An acidic helical face lies beside strands that carry aromatic, aliphatic and basic side chains, so a binder at this site has to accommodate both signs of charge and a nonpolar patch within a small area. The target is a bacterial large polyvalent protein-associated domain-containing protein, possibly just one domain of it, and the binder is a nanobody.

Target sequence: MLTFEKVLEVFGDYLQQDPLYEVITTSHGYTLMAWEPRRNDWYKARYMETPEILMDSLLDTYANFMEDQITDNERDLTEQETDEIKRQCDLLRAKCMSK

Starting nanobody: EVQLVESGGGLVQPGGSLTLSCAASGFTFRINAMAWYRQAPGKKRELVAGISRSGSIKYMDSVKGRFTISRDNAKNSVYLQMNSLRAEDTAVYYCATIKDPLSALVIGPEDVDLWGQGTLVTVSS

A model of the two together, with the target as the first chain:
């Protein structure tokens, strides 16, 4: 059974690198926070009802982060780069689902 | 121009099947979550199915096992295969895009960034 702790373990290195997203605990559980650099402020907070929702959200933020790192927001991905990001997302998902 | 164009709606008998398509243009399709919503007369627009950038999928409970969402990034398109249709599936179906990854398939319509014009599905004998 997937747990929040497992998801945070698997995505831990990524979360330390991405300045735009942070997972915090509140009195209601885990919350994913998003930062807006142009406003120098947080713009959204989403309660993560299940570990699956957190995993799915972090797969998307991770994919966005990898694209930004590769392209510097100045070009589109190549087909090979797109395939590599998908492969890495698939590996992270598999790690979450393994024992 | 940024737009979503739905197609494939129509009249179908109960138990029948229909495939909805949504073609996107004017934005980077592959990085967005895509979803189908529906609105029956007198009811709120509700999420039917969503598919994230990374391929995570969610369905509303009443359509699980009957509907299938898919996307084809090469064609900038999202699809909804609807099987075993029932009268309660009658609605206008809207294609939607969601740019914010925090909205990972748990969104209300207020989080939608762009709507299509809708395509009518009528399930009637």

Every structure and outcome here comes from computational prediction, with nothing measured. Numbering runs sequentially along each chain and follows no antibody scheme. Each mutant is ranked against the template, the best design so far.

Arginine 30 to glutamate in CDR1, together with aspartate 111 to glycine in CDR3, comes out behind in the prediction. In the template, Arg30 forms a salt bridge with target Glu67, and Asp111 pairs with target Lys44 and Arg46. The mutant cannot be placed reliably. Lost charge complementarity is a plausible cause, though either mutation could be responsible.

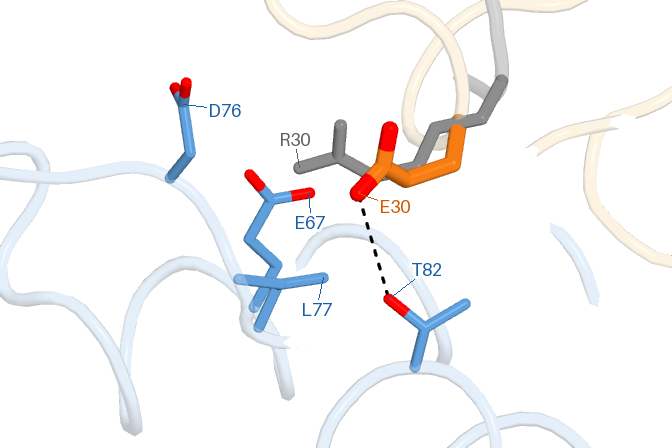
Arginine 30 to glutamate, with the old side chain gray, the new one orange, and target Glu67, Asp76, Leu77 and Thr82 blue. In every panel, a dashed line is a polar contact in that particular model; the text counts only contacts that most of the models share.

With arginine 30 to histidine, the modelled interface improves. The salt bridge gives way to a backbone hydrogen bond with target Glu67, a hydrogen bond to Asp68 and packing on Asn64. Binder Phe27 and Thr28 also reach target Asp76, so the benefit may lie in how CDR1 settles as a whole. His30 enters the template.

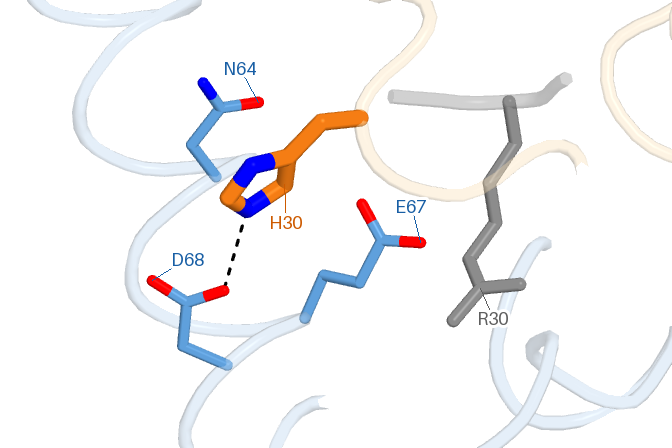
Arginine 30 to histidine, the old binder overlaid on the new pose, with target Asn64, Glu67 and Asp68.

Phenylalanine 27 to lysine in CDR1, combined with aspartate 100 to tryptophan in CDR3, is computed to be strongly unfavorable. Phe27 had rested against target Glu74, Arg75 and Asp76, while Asp100 hydrogen-bonded to target Tyr43 and paired with Lys44. No dependable pose emerges to show which change matters more.

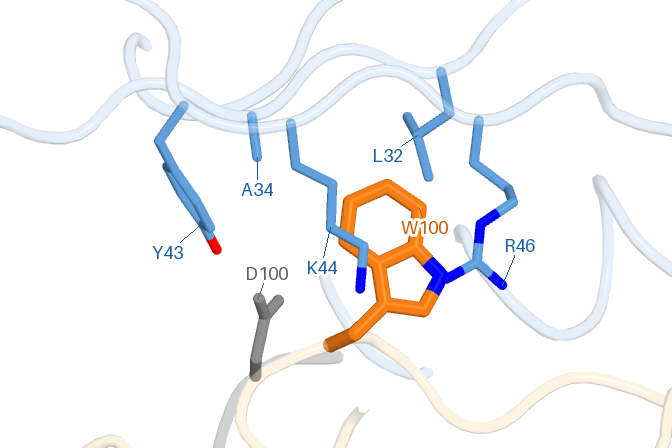
Aspartate 100 to tryptophan, with target Leu32, Ala34, Tyr43, Lys44 and Arg46.

When phenylalanine 29 to leucine in CDR1 accompanies proline 101 to phenylalanine in CDR3, the modelled interface deteriorates. The nanobody sits differently, and position 29 loses its hold on target Glu67, Asn73 and Asp76. Where the proline fitted against target Tyr21, Asp60 and Thr61, the larger ring only grazes Asp60.

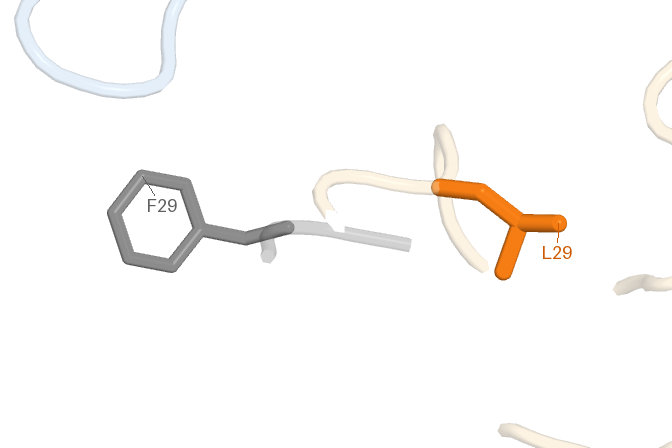
Phenylalanine 29 to leucine, the old binder overlaid on the new pose, with no target residue near enough to draw.

Serine 52 to phenylalanine, in CDR2, falls behind in the prediction. The serine hydrogen-bonds to target Asp60, which the phenyl ring hardly meets. Presumably a small hydroxyl suits that carboxylate better than a hydrocarbon does.

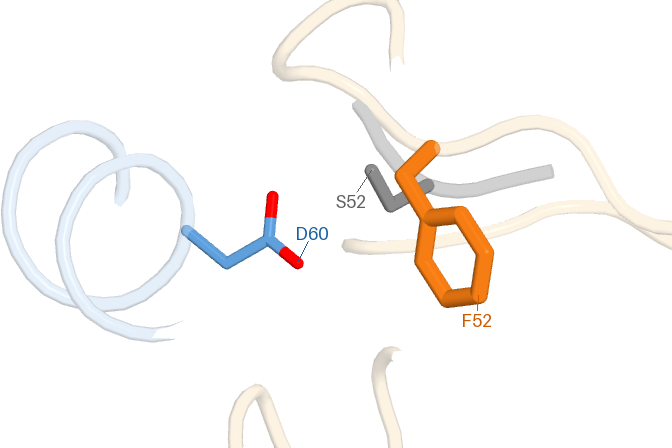
Serine 52 to phenylalanine beside target Asp60.

For proline 101 to glutamate, the computed effect is very unfavorable. The glutamate keeps the packing on target Tyr21, Asp60 and Thr61 and even adds hydrogen bonds to Tyr21 and Asn64, but binder Asp100 lets go of target Tyr43. Losing proline's backbone constraint may unsettle the loop, and an acid beside target Asp60 probably adds to the cost.

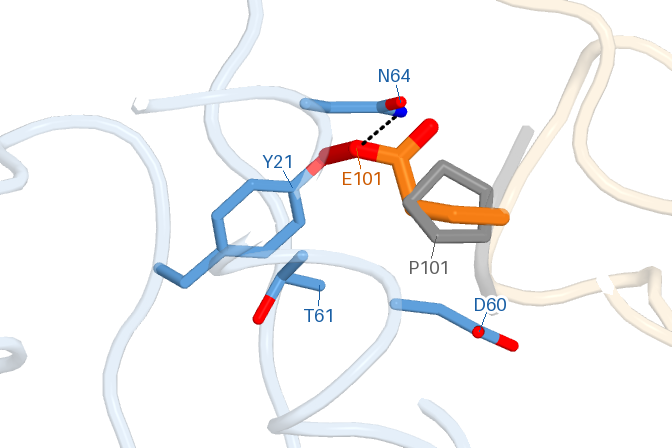
Proline 101 to glutamate, with target Tyr21, Asp60, Thr61 and Asn64.

Changing asparagine 32 to phenylalanine in CDR1 puts the mutant far behind in the prediction. The template's amide hydrogen-bonds to target Asn64, which a phenyl ring cannot do in the same way. Bulk may also matter, but the mutant's pose is too uncertain to tell.

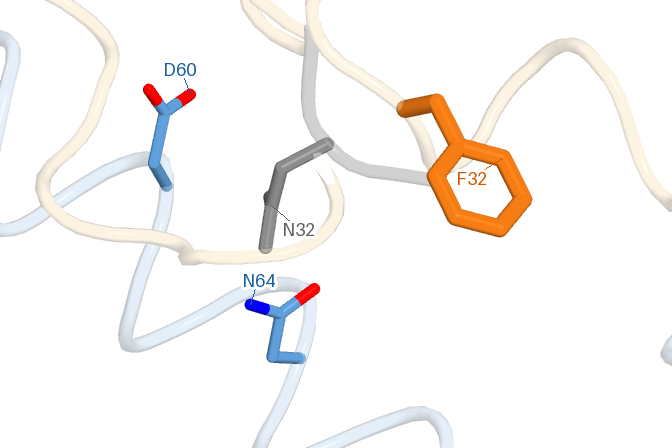
Asparagine 32 to phenylalanine near target Asp60 and Asn64.

Isoleucine 31 to arginine, also in CDR1, is computed to be favorable. The isoleucine had no consistent partner, whereas the arginine lies against target Asn64 and Glu67 and forms salt bridges with Glu67 and Asp68. A long cation seems well matched to these adjacent acids. The pose shifts, drawing binder Phe27 and Thr28 off target Asp76, and Arg31 is carried forward.

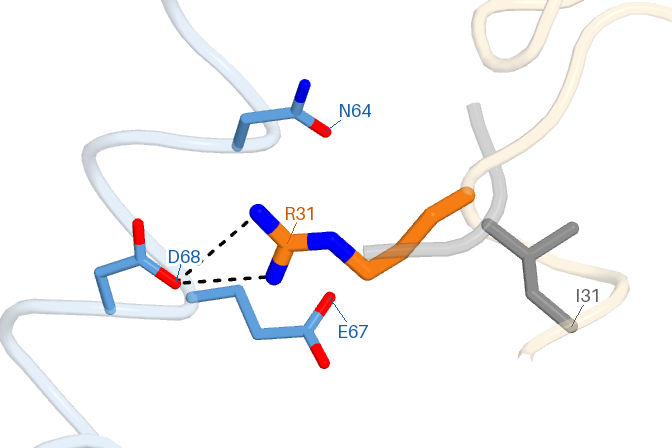
Isoleucine 31 to arginine, with target Asn64, Glu67 and Asp68.

A CDR3 mutant combining leucine 105 to glycine, valine 106 to leucine and glycine 108 to arginine comes out ahead in the prediction. Position 105 trades packing on target Asp56 for a backbone hydrogen bond to Ser57, and position 106 moves from target Arg46 to Ile53. Arg108 leans on target Arg46 despite their like charges. Binder Leu102 also gains a backbone bond to target Ser57, and binder Ala104 meets target Asp60, suggesting a more closely seated loop. All three mutations join the template, their separate effects unknown.

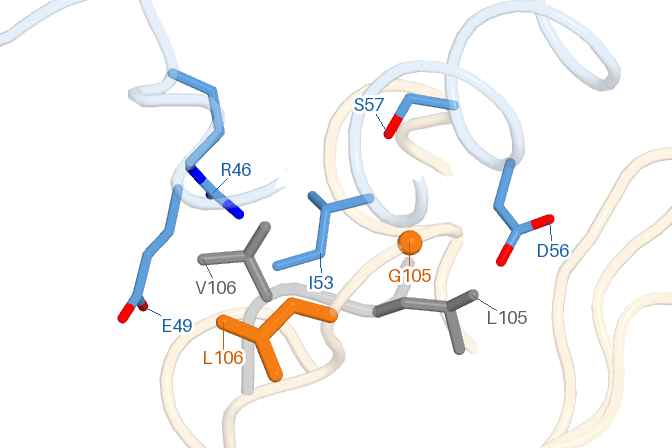
Leucine 105 to glycine and valine 106 to leucine, with target Arg46, Glu49, Ile53, Asp56 and Ser57.

With alanine 33 to isoleucine in CDR1 and proline 109 to glutamate in CDR3, the modelled interface improves. Their own contacts hardly explain it: neither old residue engaged the target steadily, Glu109 still does not, and Ile33 just brushes target Asp60. The effect may be indirect, since binder Asp100 regains its grip on target Tyr43 and binder Pro101 reaches target Asn64. Both mutations are kept.

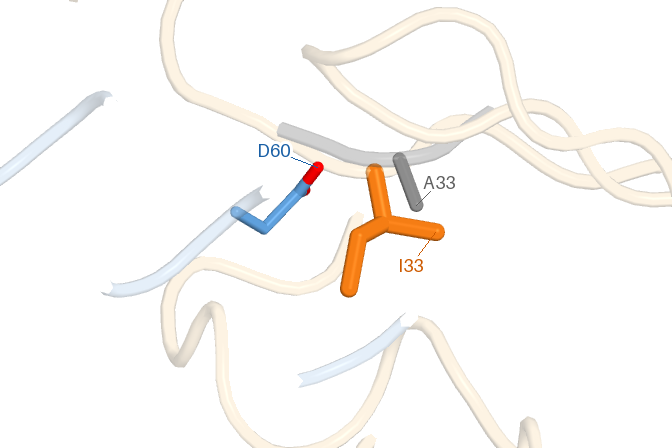
Alanine 33 to isoleucine beside target Asp60.

Arginine 31 to tyrosine is computed to be highly unfavorable. Tyrosine still touches and hydrogen-bonds to target Glu67, but the salt bridges to Glu67 and Asp68 are gone, and binder Asp100 leaves target Tyr43. A neutral donor appears to be a poor substitute for the charge.

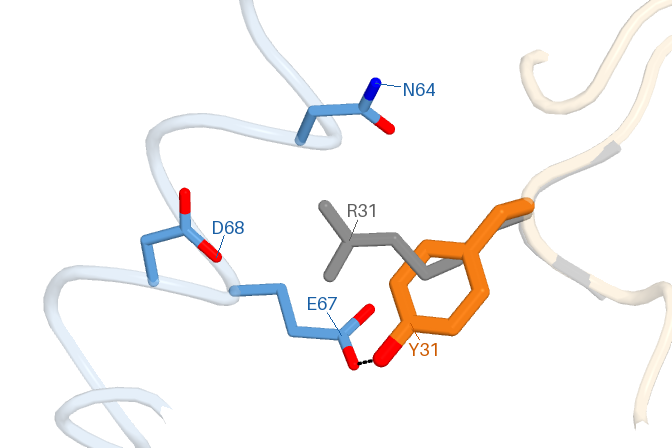
Arginine 31 to tyrosine, with target Asn64, Glu67 and Asp68.

Glutamate 110 to aspartate, in CDR3, comes out about level in the prediction, so the template stands. The shorter acid loses the salt bridge to target Arg46. That link seems dispensable, perhaps because binder Asp111 pairs with the same arginine.

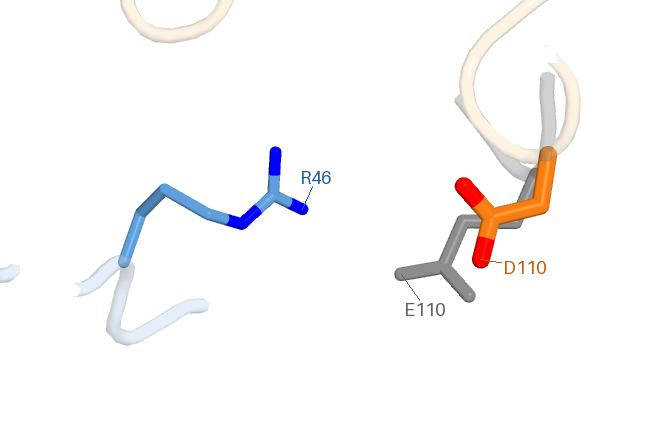
Glutamate 110 to aspartate near target Arg46.

Taken together, arginine 31 to lysine, arginine 53 to asparagine in CDR2 and aspartate 100 to valine land far behind in the prediction. In the template, both arginines engage target Asn64 and Glu67, while Asp100 holds target Tyr43 and Lys44. With every CDR altered and no trustworthy pose, the loss cannot be assigned to one mutation.

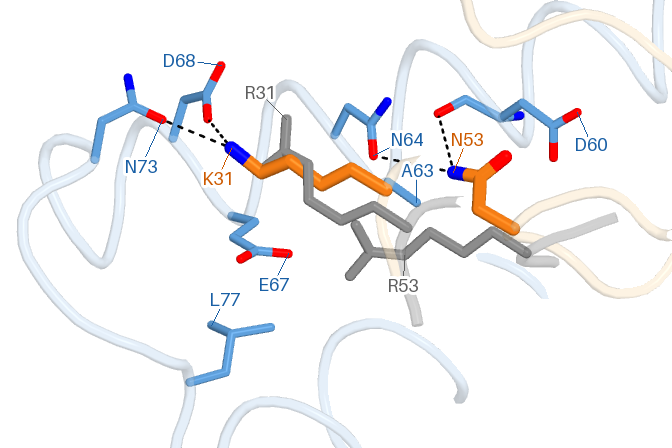
Arginine 53 to asparagine and arginine 31 to lysine, with target Asp60, Ala63, Asn64, Glu67, Asp68, Asn73 and Leu77.

On changing glycine 105 to asparagine, the modelled interface deteriorates sharply. The new side chain meets target Ile53 and hydrogen-bonds to Asp56, but the backbone bond to Ser57 disappears. Binder Lys58 also loses its salt bridge to target Asp56. This loop may need the close approach that glycine allows.

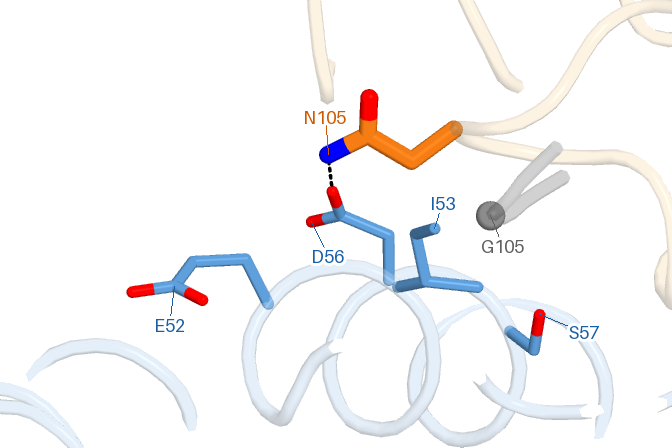
Glycine 105 to asparagine, with target Glu52, Ile53, Asp56 and Ser57.

Histidine 30 to arginine, arginine 31 to isoleucine and glycine 105 to leucine restore starting residues, and the combination is computed to be strongly unfavorable. Arg30 recovers its salt bridge to target Glu67, but Ile31 only skims the helix where Arg31 paired with both acids. Leu105, like the asparagine, lies on target Ile53 and Asp56 without the Ser57 bond, and binder Lys58 again loses its salt bridge.

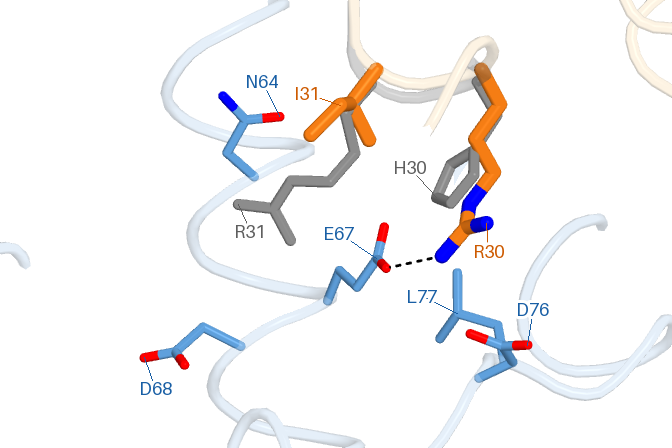
Arginine 31 to isoleucine and histidine 30 to arginine, with target Asn64, Glu67, Asp68, Asp76 and Leu77.

The mutant carrying arginine 31 to histidine, serine 54 to proline in CDR2 and leucine 102 to isoleucine in CDR3 comes out behind in the prediction. His31 offers target Glu67 a hydrogen bond but no salt bridge. Pro54 keeps touching the helix yet gives up the serine's hydrogen bonds with target Asp60 and Arg93, and Ile102 no longer reaches target Tyr21. Any of these could contribute.

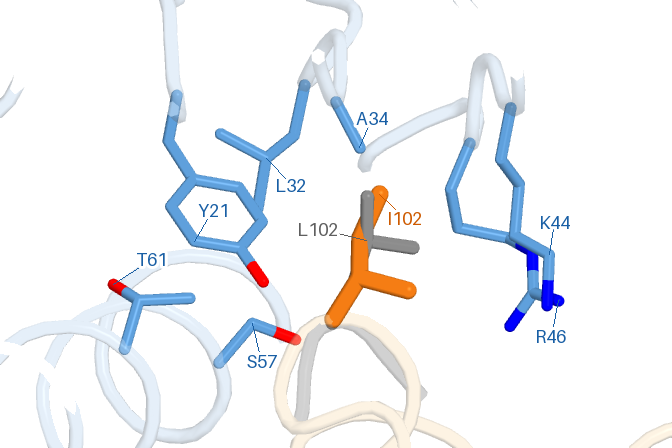
Leucine 102 to isoleucine, with target Tyr21, Leu32, Ala34, Lys44, Arg46, Ser57 and Thr61.

With serine 54 to methionine, proline 101 to lysine and leucine 106 to isoleucine, the modelled interface deteriorates greatly. Met54 spreads onto target Ala63, Lys86 and Cys89 and keeps the backbone bonds, but has no hydroxyl for Asp60. Lys101 loses the proline's packing on that same acid, while Ile106 stays on target Ile53 and adds Arg46. Binder Asp100 again parts from target Tyr43. The added packing apparently fails to compensate.

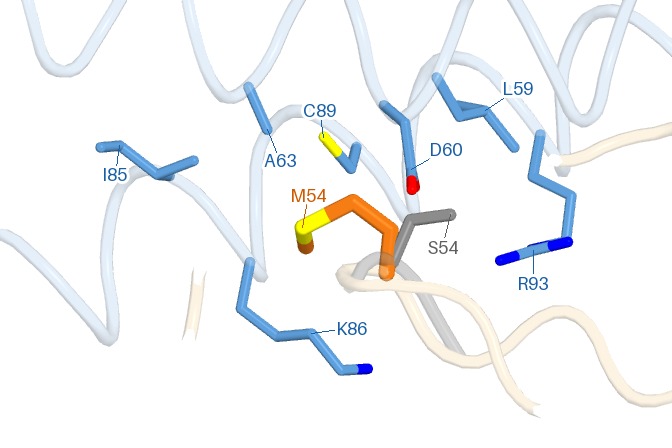
Serine 54 to methionine, with target Leu59, Asp60, Ala63, Ile85, Lys86, Cys89 and Arg93.

Histidine 30 to glutamine, arginine 31 to asparagine and, in CDR2, serine 56 to valine are jointly computed to be unfavorable. Gln30 drops away from target Glu67, and Asn31 keeps just a hydrogen bond to it in place of the arginine's salt bridges. Val56 still rests on target Asp56 but lacks the serine's hydrogen bonds to Asp56 and Arg93.

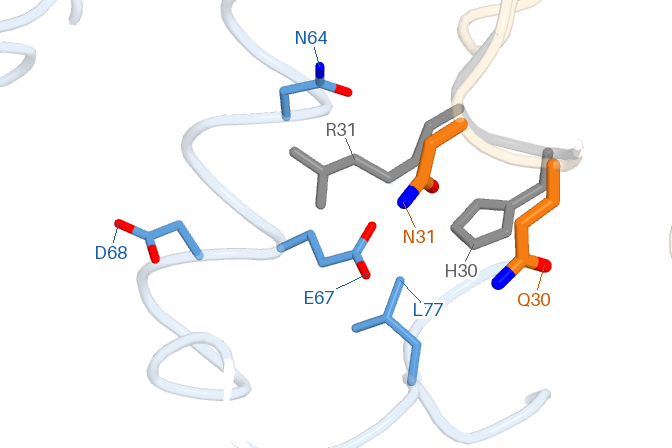
Arginine 31 to asparagine and histidine 30 to glutamine, with target Asn64, Glu67, Asp68 and Leu77.

Arginine 53 to isoleucine leaves the prediction essentially unchanged, and the template keeps its arginine. The hydrogen bond to target Asn64 and the salt bridge to Glu67 vanish, but the backbone bond to Asp60 survives and the isoleucine packs there. New contacts from binder Ser54 to target Cys89 and Arg93 may help offset the loss.

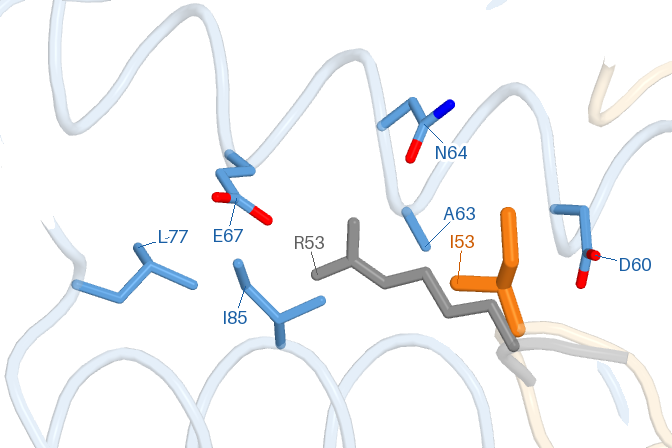
Arginine 53 to isoleucine, with target Asp60, Ala63, Asn64, Glu67, Leu77 and Ile85.

The top-ranked variant therefore carries His30, Arg31, Ile33, Gly105, Leu106, Arg108 and Glu109. It comes out far ahead of the start in the prediction, with a confidently modelled interface.

Its sequence: EVQLVESGGGLVQPGGSLTLSCAASGFTFHRNIMAWYRQAPGKKRELVAGISRSGSIKYMDSVKGRFTISRDNAKNSVYLQMNSLRAEDTAVYYCATIKDPLSAGLIREEDVDLWGQGTLVTVSS

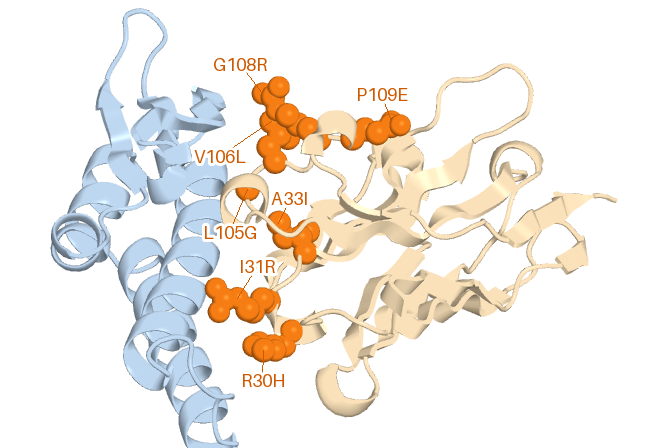
The whole final complex, with the target pale blue, the binder pale orange and side chains that differ from the start as orange spheres.

In CDR1, the predictions favor arginine at 31, facing target Glu67 and Asp68, with histidine at 30 and a small polar asparagine at 32. In CDR2 they favor serines at 52, 54 and 56 for hydrogen bonding around target Asp56, Asp60 and Arg93, although only Ser52 is tested alone. In CDR3 they favor aspartate at 100 for target Tyr43 and Lys44, proline at 101, and glycine at 105 against target Ser57. Leucines at 102 and 106 cover nonpolar surface and Asp111 meets the target's basic pair, but the support for these comes from combined mutations.

Positions 53 and 110 look more forgiving, since each can give up a salt bridge at little predicted cost. The changes to avoid are aromatic rings in place of the polar residues at 31, 32 and 52, an acid at 101, and a side chain at 105. Added contacts are no guarantee of a better prediction here, particularly when they come with the loss of existing hydrogen bonds in CDR3.